Q: The target is the cyanophage baseplate Pam3 plug gp18 domain-containing protein, or one domain of it: MLMTTTHFLDIIGNDGSGIYDLEPTSAGRQSISIQIAGYTYQVDLRFNTIGQLWQATVTDVSSNNVLCSSYALQYGRVAFGGWDTRIALIVSDKSSSRIGPMTADDMGGRCSVFIVDKTAYPSVWPSVKA

The starting design is an 84-residue minibinder: SEHDRKIKKLQIMLILLEDKVEKARGVVEELMKLLEKVDEGSEEAEKEFKELAKKSLEKAKKGDSDEAKHAVQMLKNILNVINN

The predicted pose of the binder on its target:
Amino acid sequence: MLMTTTHFLDIIGNDGSGIYDLEPTSAGRQSISIQIAGYTYQVDLRFNTIGQLWQATVTDVSSNNVLCSSYALQYGRVAFGGWDTRIALIVSDKSSSRIGPMTADDMGGRCSVFIVDKTAYPSVWPSVKA
Amino acid sequence: SEHDRKIKKLQIMLILLEDKVEKARGVVEELMKLLEKVDEGSEEAEKEFKELAKKSLEKAKKGDSDEAKHAVQMLKNILNVINN
Repeated sequence: MLMTTTHFLDIIGNDGSGIYDLEPTSAGRQSISIQIAGYTYQVDLRFNTIGQLWQATVTDVSSNNVLCSSYALQYGRVAFGGWDTRIALIVSDKSSSRIGPMTADDMGGRCSVFIVDKTAYPSVWPSVKA
Repeated sequence: SEHDRKIKKLQIMLILLEDKVEKARGVVEELMKLLEKVDEGSEEAEKEFKELAKKSLEKAKKGDSDEAKHAVQMLKNILNVINN
């Protein structure tokens, strides 16, 4: 049984790394809000039971722009790395040797979702402006 | 915890390094294996992680490519995190 949960995470005083743990739960539907450099992003995570994979929809609330819709998450991959966006998503996995899509039970336990401010890593993303 | 945040941060930085520096894949795989042991509390694995990261940094400094410059910066960041 998949349950829908909405939770808001307001992270102030980040350690300056530009990497933010969204701390998702295992809920099959959840919404997480975070402020980065004065911009508000909403990350909607949904487990797609047909595809058996987690999907993310990311909205820049400040500009009311949807940055991605139903983007399939894979652990160990950088989402939006090559896109003209301020942020990227990265799925962490406690075991770096695991390959394949995240299962329903992986979210919030073995795996977590991070949002990364690309402007904090100009050597990785030299084209991204603050 | 601080330990858990440190490990997660290092994992993310290694993923970023591998994503942008294809030639770093082998080193990243070794660093990830060591990081799992560091997560489990192994002081010996932490020493090995630092030594491998330092060695890789010095090798990357000899390159002139944009890829090598990226590797230098990311390895410096990784060393800063593991040392603190």

How does it sit?

A: All structures and binding effects here are computed, not measured. In the binder's helix 1, Ile12, Ile15 and Leu16 cover a hydrophobic patch that includes target Ile19, Ile90, Phe114 and Trp125, while binder Lys8 and Lys9 form salt bridges with target Asp21 and Asp15. Helix 4 rests against target Ser123 and Val124. This design is the first baseline.

Q: What does Q11F do in helix 1?

A: Computed binding goes up sharply, and this design becomes the baseline. The glutamine only grazes target Ser92, Asp93 and Lys94, whereas phenylalanine lies against target Lys94 and Ser95, its ring plausibly suiting the lysine's hydrocarbon stem. Binder Asp4, Ile7 and Lys8 also engage that lysine now.

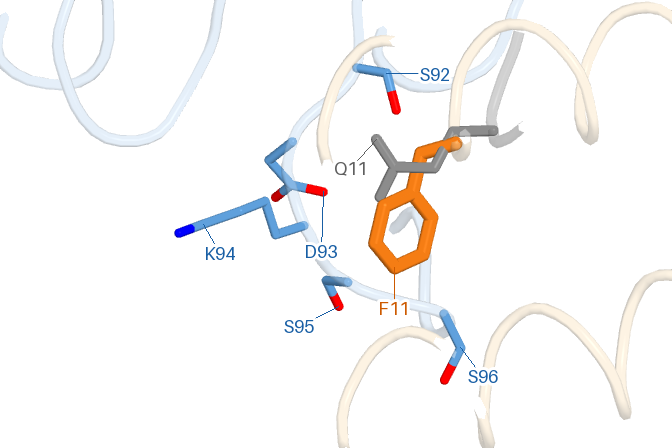
Q11F beside target Ser92 through Ser96, with the old side chain gray, the new one orange and target residues blue. Here and below, any dashes link polar atoms that lie close in one sampled model; a bond that most other predictions lack is treated as absent in the text.

Q: And K20L, farther along that helix?

A: The design is expected to be a much weaker binder. Lysine reaches target Val124 and Trp125, but leucine keeps only the valine. Reach may matter more here than hydrophobicity.

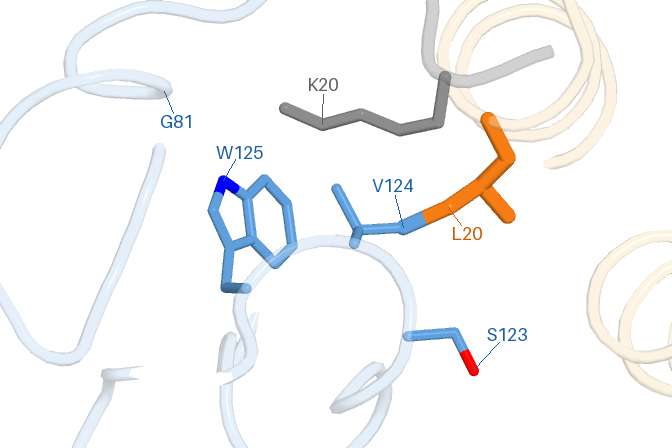
K20L near target Val124 and Trp125.

Q: What about F11I together with E18Q?

A: Computed binding goes down steeply. Isoleucine keeps target Lys94 but loses Ser95, and the neutral glutamine gives up binder Glu18's salt bridge to target Arg98. Either swap could be responsible.

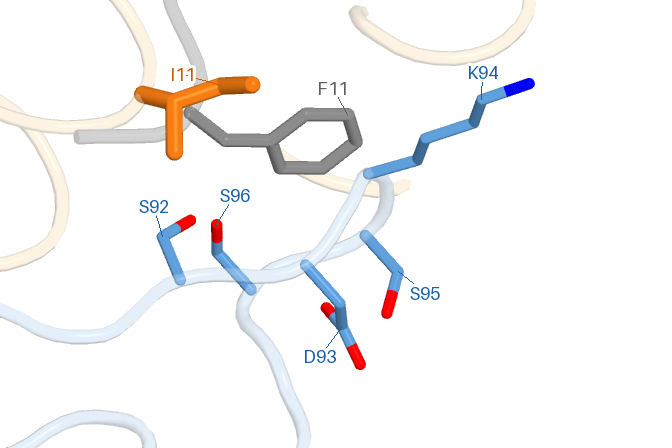
F11I near target Lys94 and Ser95.

Q: How does K9L fare?

A: A far weaker binder is expected. This helix 1 lysine pairs with target Asp15, hydrogen-bonds to the backbone of target Ile19 and leans on both Ile19 and Phe114. Leucine retains only the Ile19 packing, so the missing charged tip probably matters.

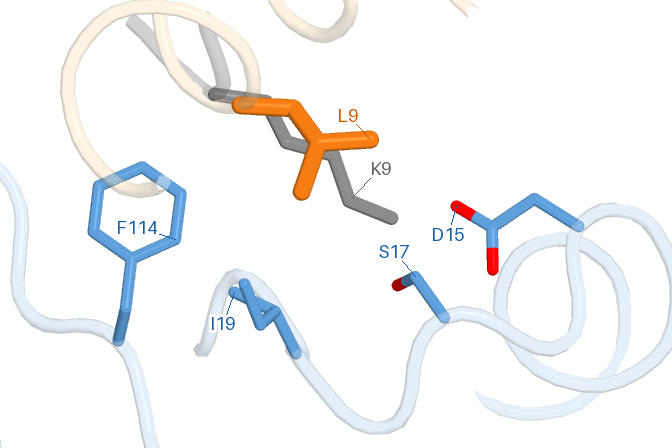
K9L among target Asp15, Ile19 and Phe114.

Q: And R5H, near the start of helix 1?

A: It sends computed binding well down. Arginine contacts target Glu23, while histidine meets target Asp21 instead. Binder Lys8 and Lys9 also lose their hydrogen bonds to the target backbone at Gly109 and Ile19, which may contribute.

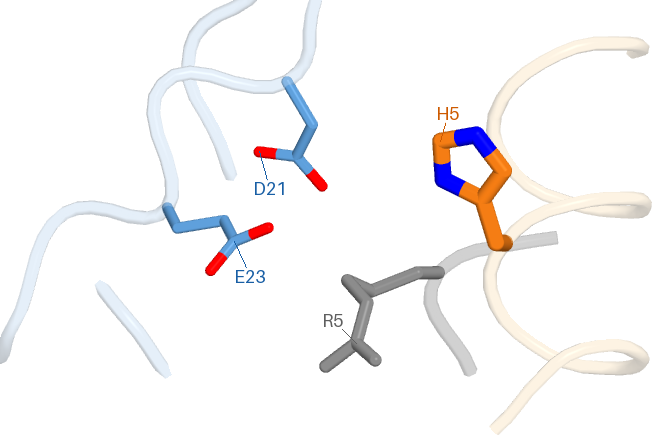
R5H beside target Asp21 and Glu23.

Q: What happens with K33Q in helix 2?

A: This design is expected to bind much more weakly. Both side chains merely brush target Ser96, so the local contacts do not explain it. The same two backbone hydrogen bonds disappear, suggesting an indirect effect.

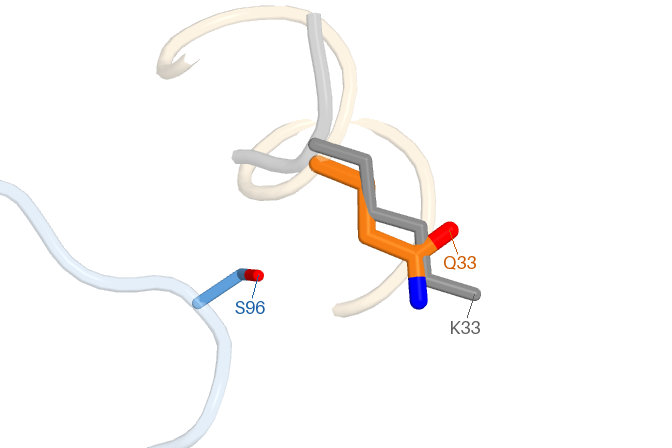
K33Q near target Ser96.

Q: Back in helix 1, what about D19E?

A: Computed binding falls a long way. Both acids rest on target Val78, leaving no clear local cause, though binder Lys8 and Lys9 again lose their hold on the target backbone.

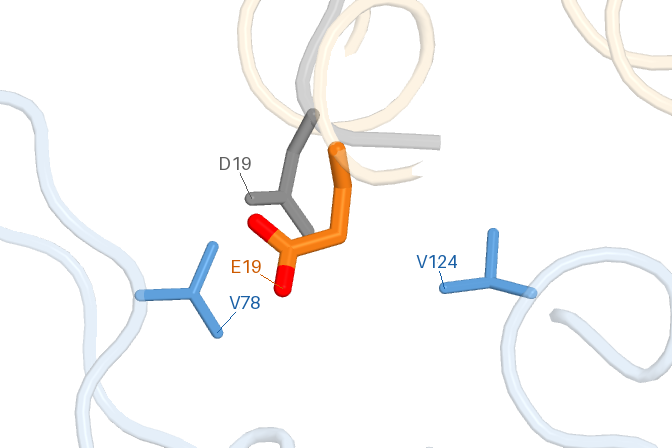
D19E near target Val78 and Val124.

Q: What does N77Q do in helix 4?

A: It is expected to make a much weaker binder. Asparagine hydrogen-bonds to target Tyr121, whereas glutamine simply lies against it. The extra carbon may put the amide out of position.

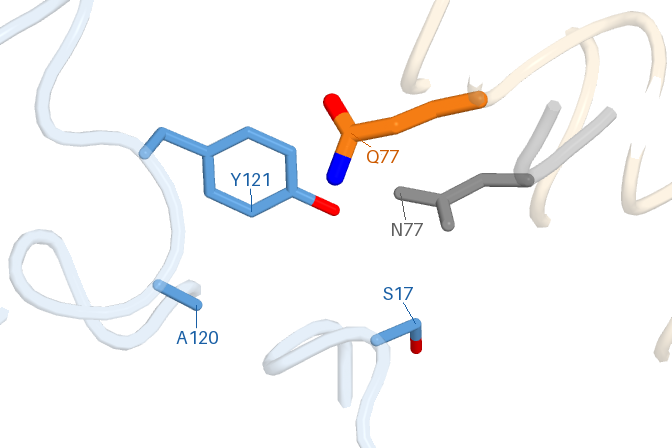
N77Q beside target Ser17, Ala120 and Tyr121.

Q: And F11G combined with K20V?

A: Computed binding goes down heavily. The binder cannot be placed reliably, so its new contacts are unknown. Removing the ring beside target Lys94 and shortening the chain beside target Val124 and Trp125 could both contribute.

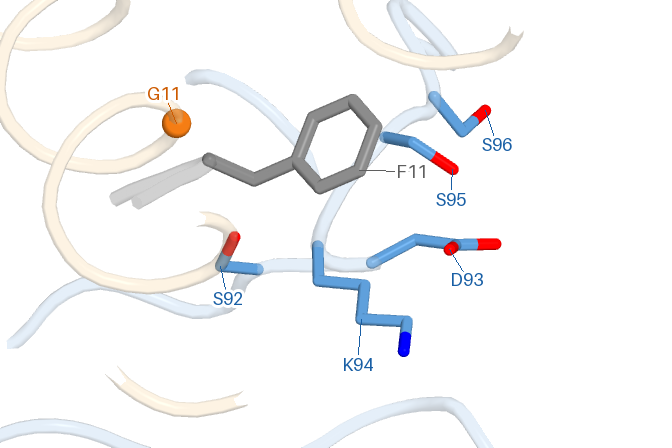
F11G with target Ser92 through Ser96.

Q: How about K20E with D39Q?

A: Expect a far weaker binder. Glutamate loses target Trp125 and scarcely reaches Val124. In helix 2, glutamine trades binder Asp39's salt bridge to target Lys94 for hydrogen bonds to target Ser96, and binder Asp4, Ile7 and Lys8 also let go of that lysine. The swaps' effects cannot be separated.

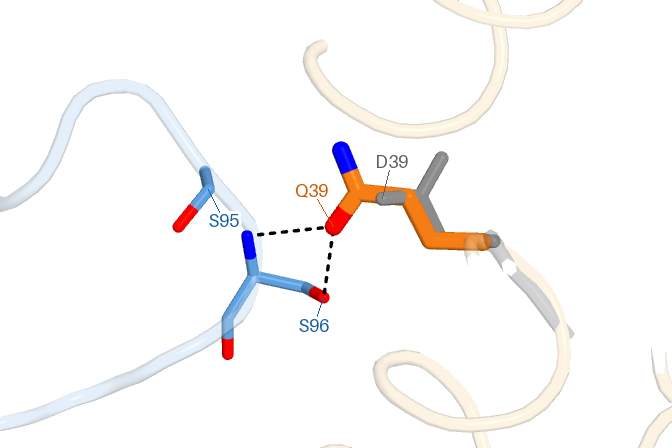
D39Q near target Ser95 and Ser96, with the old binder laid onto the new pose.

Q: What does N77H give?

A: Computed binding goes up, and N77H joins Q11F in the baseline. Histidine replaces the hydrogen bond to target Tyr121 with packing against both that tyrosine and target Ser17. Its flat ring may span the two loops in a way that glutamine does not.

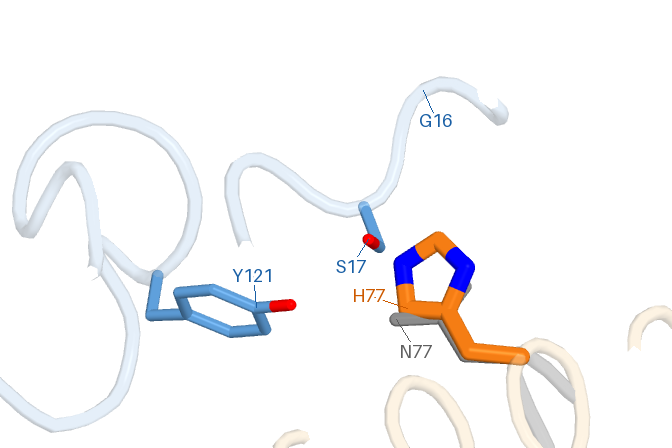
N77H with target Gly16, Ser17 and Tyr121.

Q: And I12W, in the middle of helix 1?

A: The expected result is a much weaker binder. Isoleucine sits against target Ile90, Ser92 and Phe114, while tryptophan meets target Val78 and Ile90. The binder shifts and its Phe11, Ile15 and Leu16 lose contacts, suggesting the ring is too bulky.

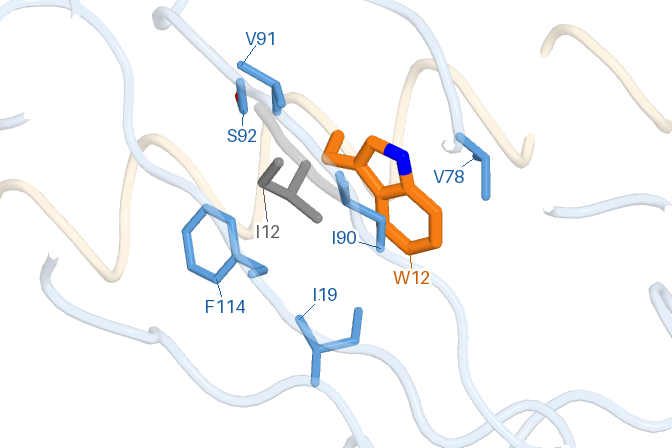
I12W among target Val78, Ile90, Ser92 and Phe114.

Q: What about D19S?

A: Computed binding goes down markedly. Serine loses the aspartate's contact with target Val78, and binder Leu16 and Lys20 come away from target Trp125. Taken with D19E, this suggests that aspartate's particular length suits the site.

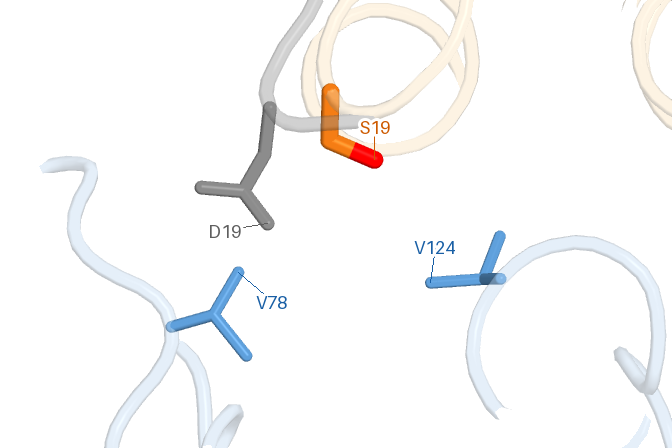
D19S near target Val78 and Val124.

Q: How do I12A and D66P fare together?

A: The design is expected to be a stronger binder, and both swaps enter the baseline. Alanine keeps only target Phe114, but binder Phe11, Ile15 and Leu16 gain contacts with target Asp93, Arg77 and Ile90, respectively. In helix 4, proline only skims target Ser123 and Val124, as aspartate does. Alanine might let helix 1 settle, or proline might steady helix 4, but neither can be credited alone.

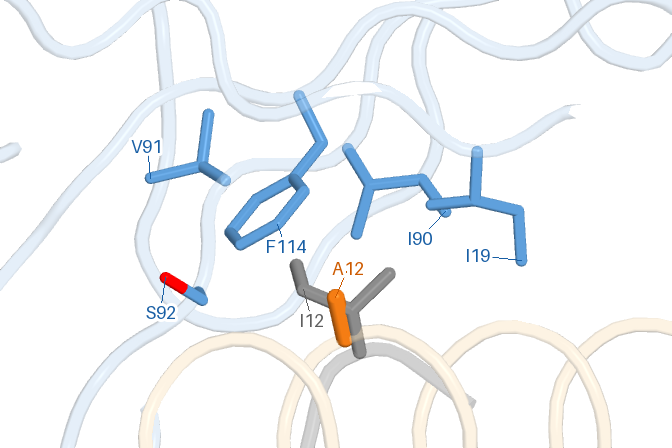
I12A among target Ile90, Ser92 and Phe114.

Q: And K69R in helix 4?

A: Computed binding stays about level, so the swap is not kept. Lysine and arginine are both positive, and each hardly reaches target Ser123.

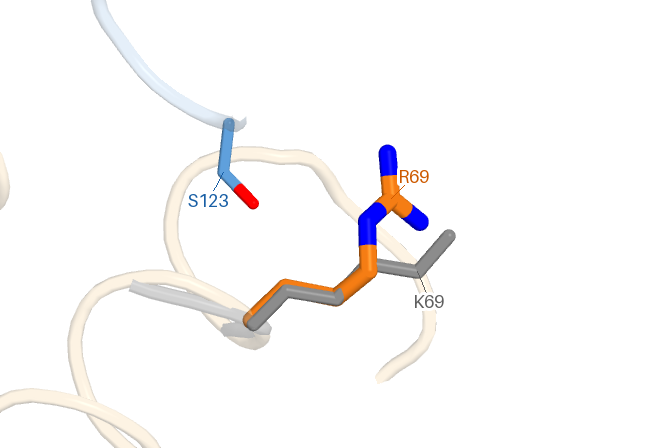
K69R near target Ser123.

Q: What does N80H do, later in that helix?

A: Computed binding is essentially unchanged, and the baseline stands. Asparagine just grazes target Asp15, and histidine finds no lasting partner. Binder Glu18 and Met32 lose their contacts with target Arg98 at no evident cost.

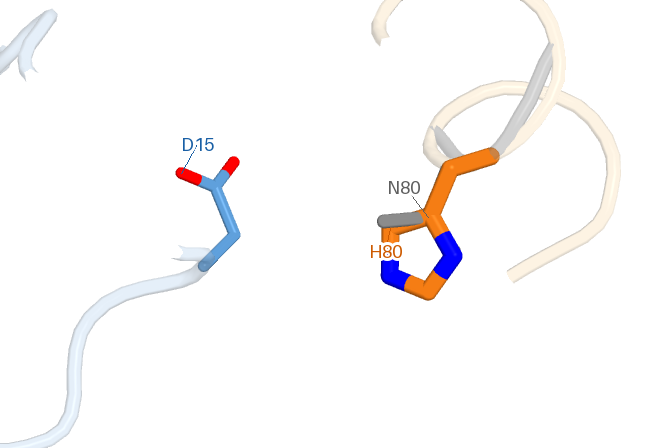
N80H near target Asp15.

Q: Which design is best overall?

A: The one carrying Q11F, I12A, D66P and N77H, which has a confidently predicted interface and is expected to be a far stronger binder than the start: SEHDRKIKKLFAMLILLEDKVEKARGVVEELMKLLEKVDEGSEEAEKEFKELAKKSLEKAKKGDSPEAKHAVQMLKHILNVINN

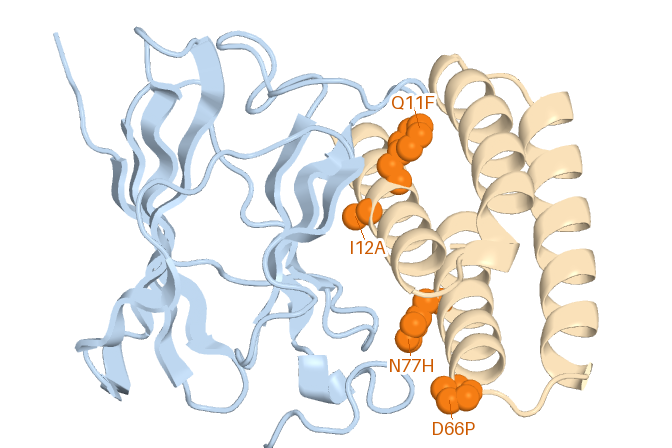
The final complex, with the target pale blue, the binder pale orange and side chains that differ from the start as orange spheres.

Q: What does this target want from a binder?

A: The predictions favor a helix 1 that lays aromatic Phe11 against target Lys94, with acidic binder Asp4 and Asp39 pairing with its charge. Hydrophobic binder Ile15 and Leu16 cover the patch around target Ile90, and a small residue at binder position 12 suits target Phe114, at least alongside D66P.

Around that core, they favor binder Arg5 and Lys9 facing target Glu23 and Asp15, binder Asp19 on target Val78, and the long binder Lys20 across target Val124 and Trp125. In helix 4, they prefer a histidine at position 77 that touches target Ser17 and Tyr121.

They disfavor tryptophan at binder position 12, leucine in place of Lys9 or Lys20, and histidine in place of Arg5. Even mild-looking swaps call for care, since D19E, K33Q and N77Q each bring computed binding sharply down.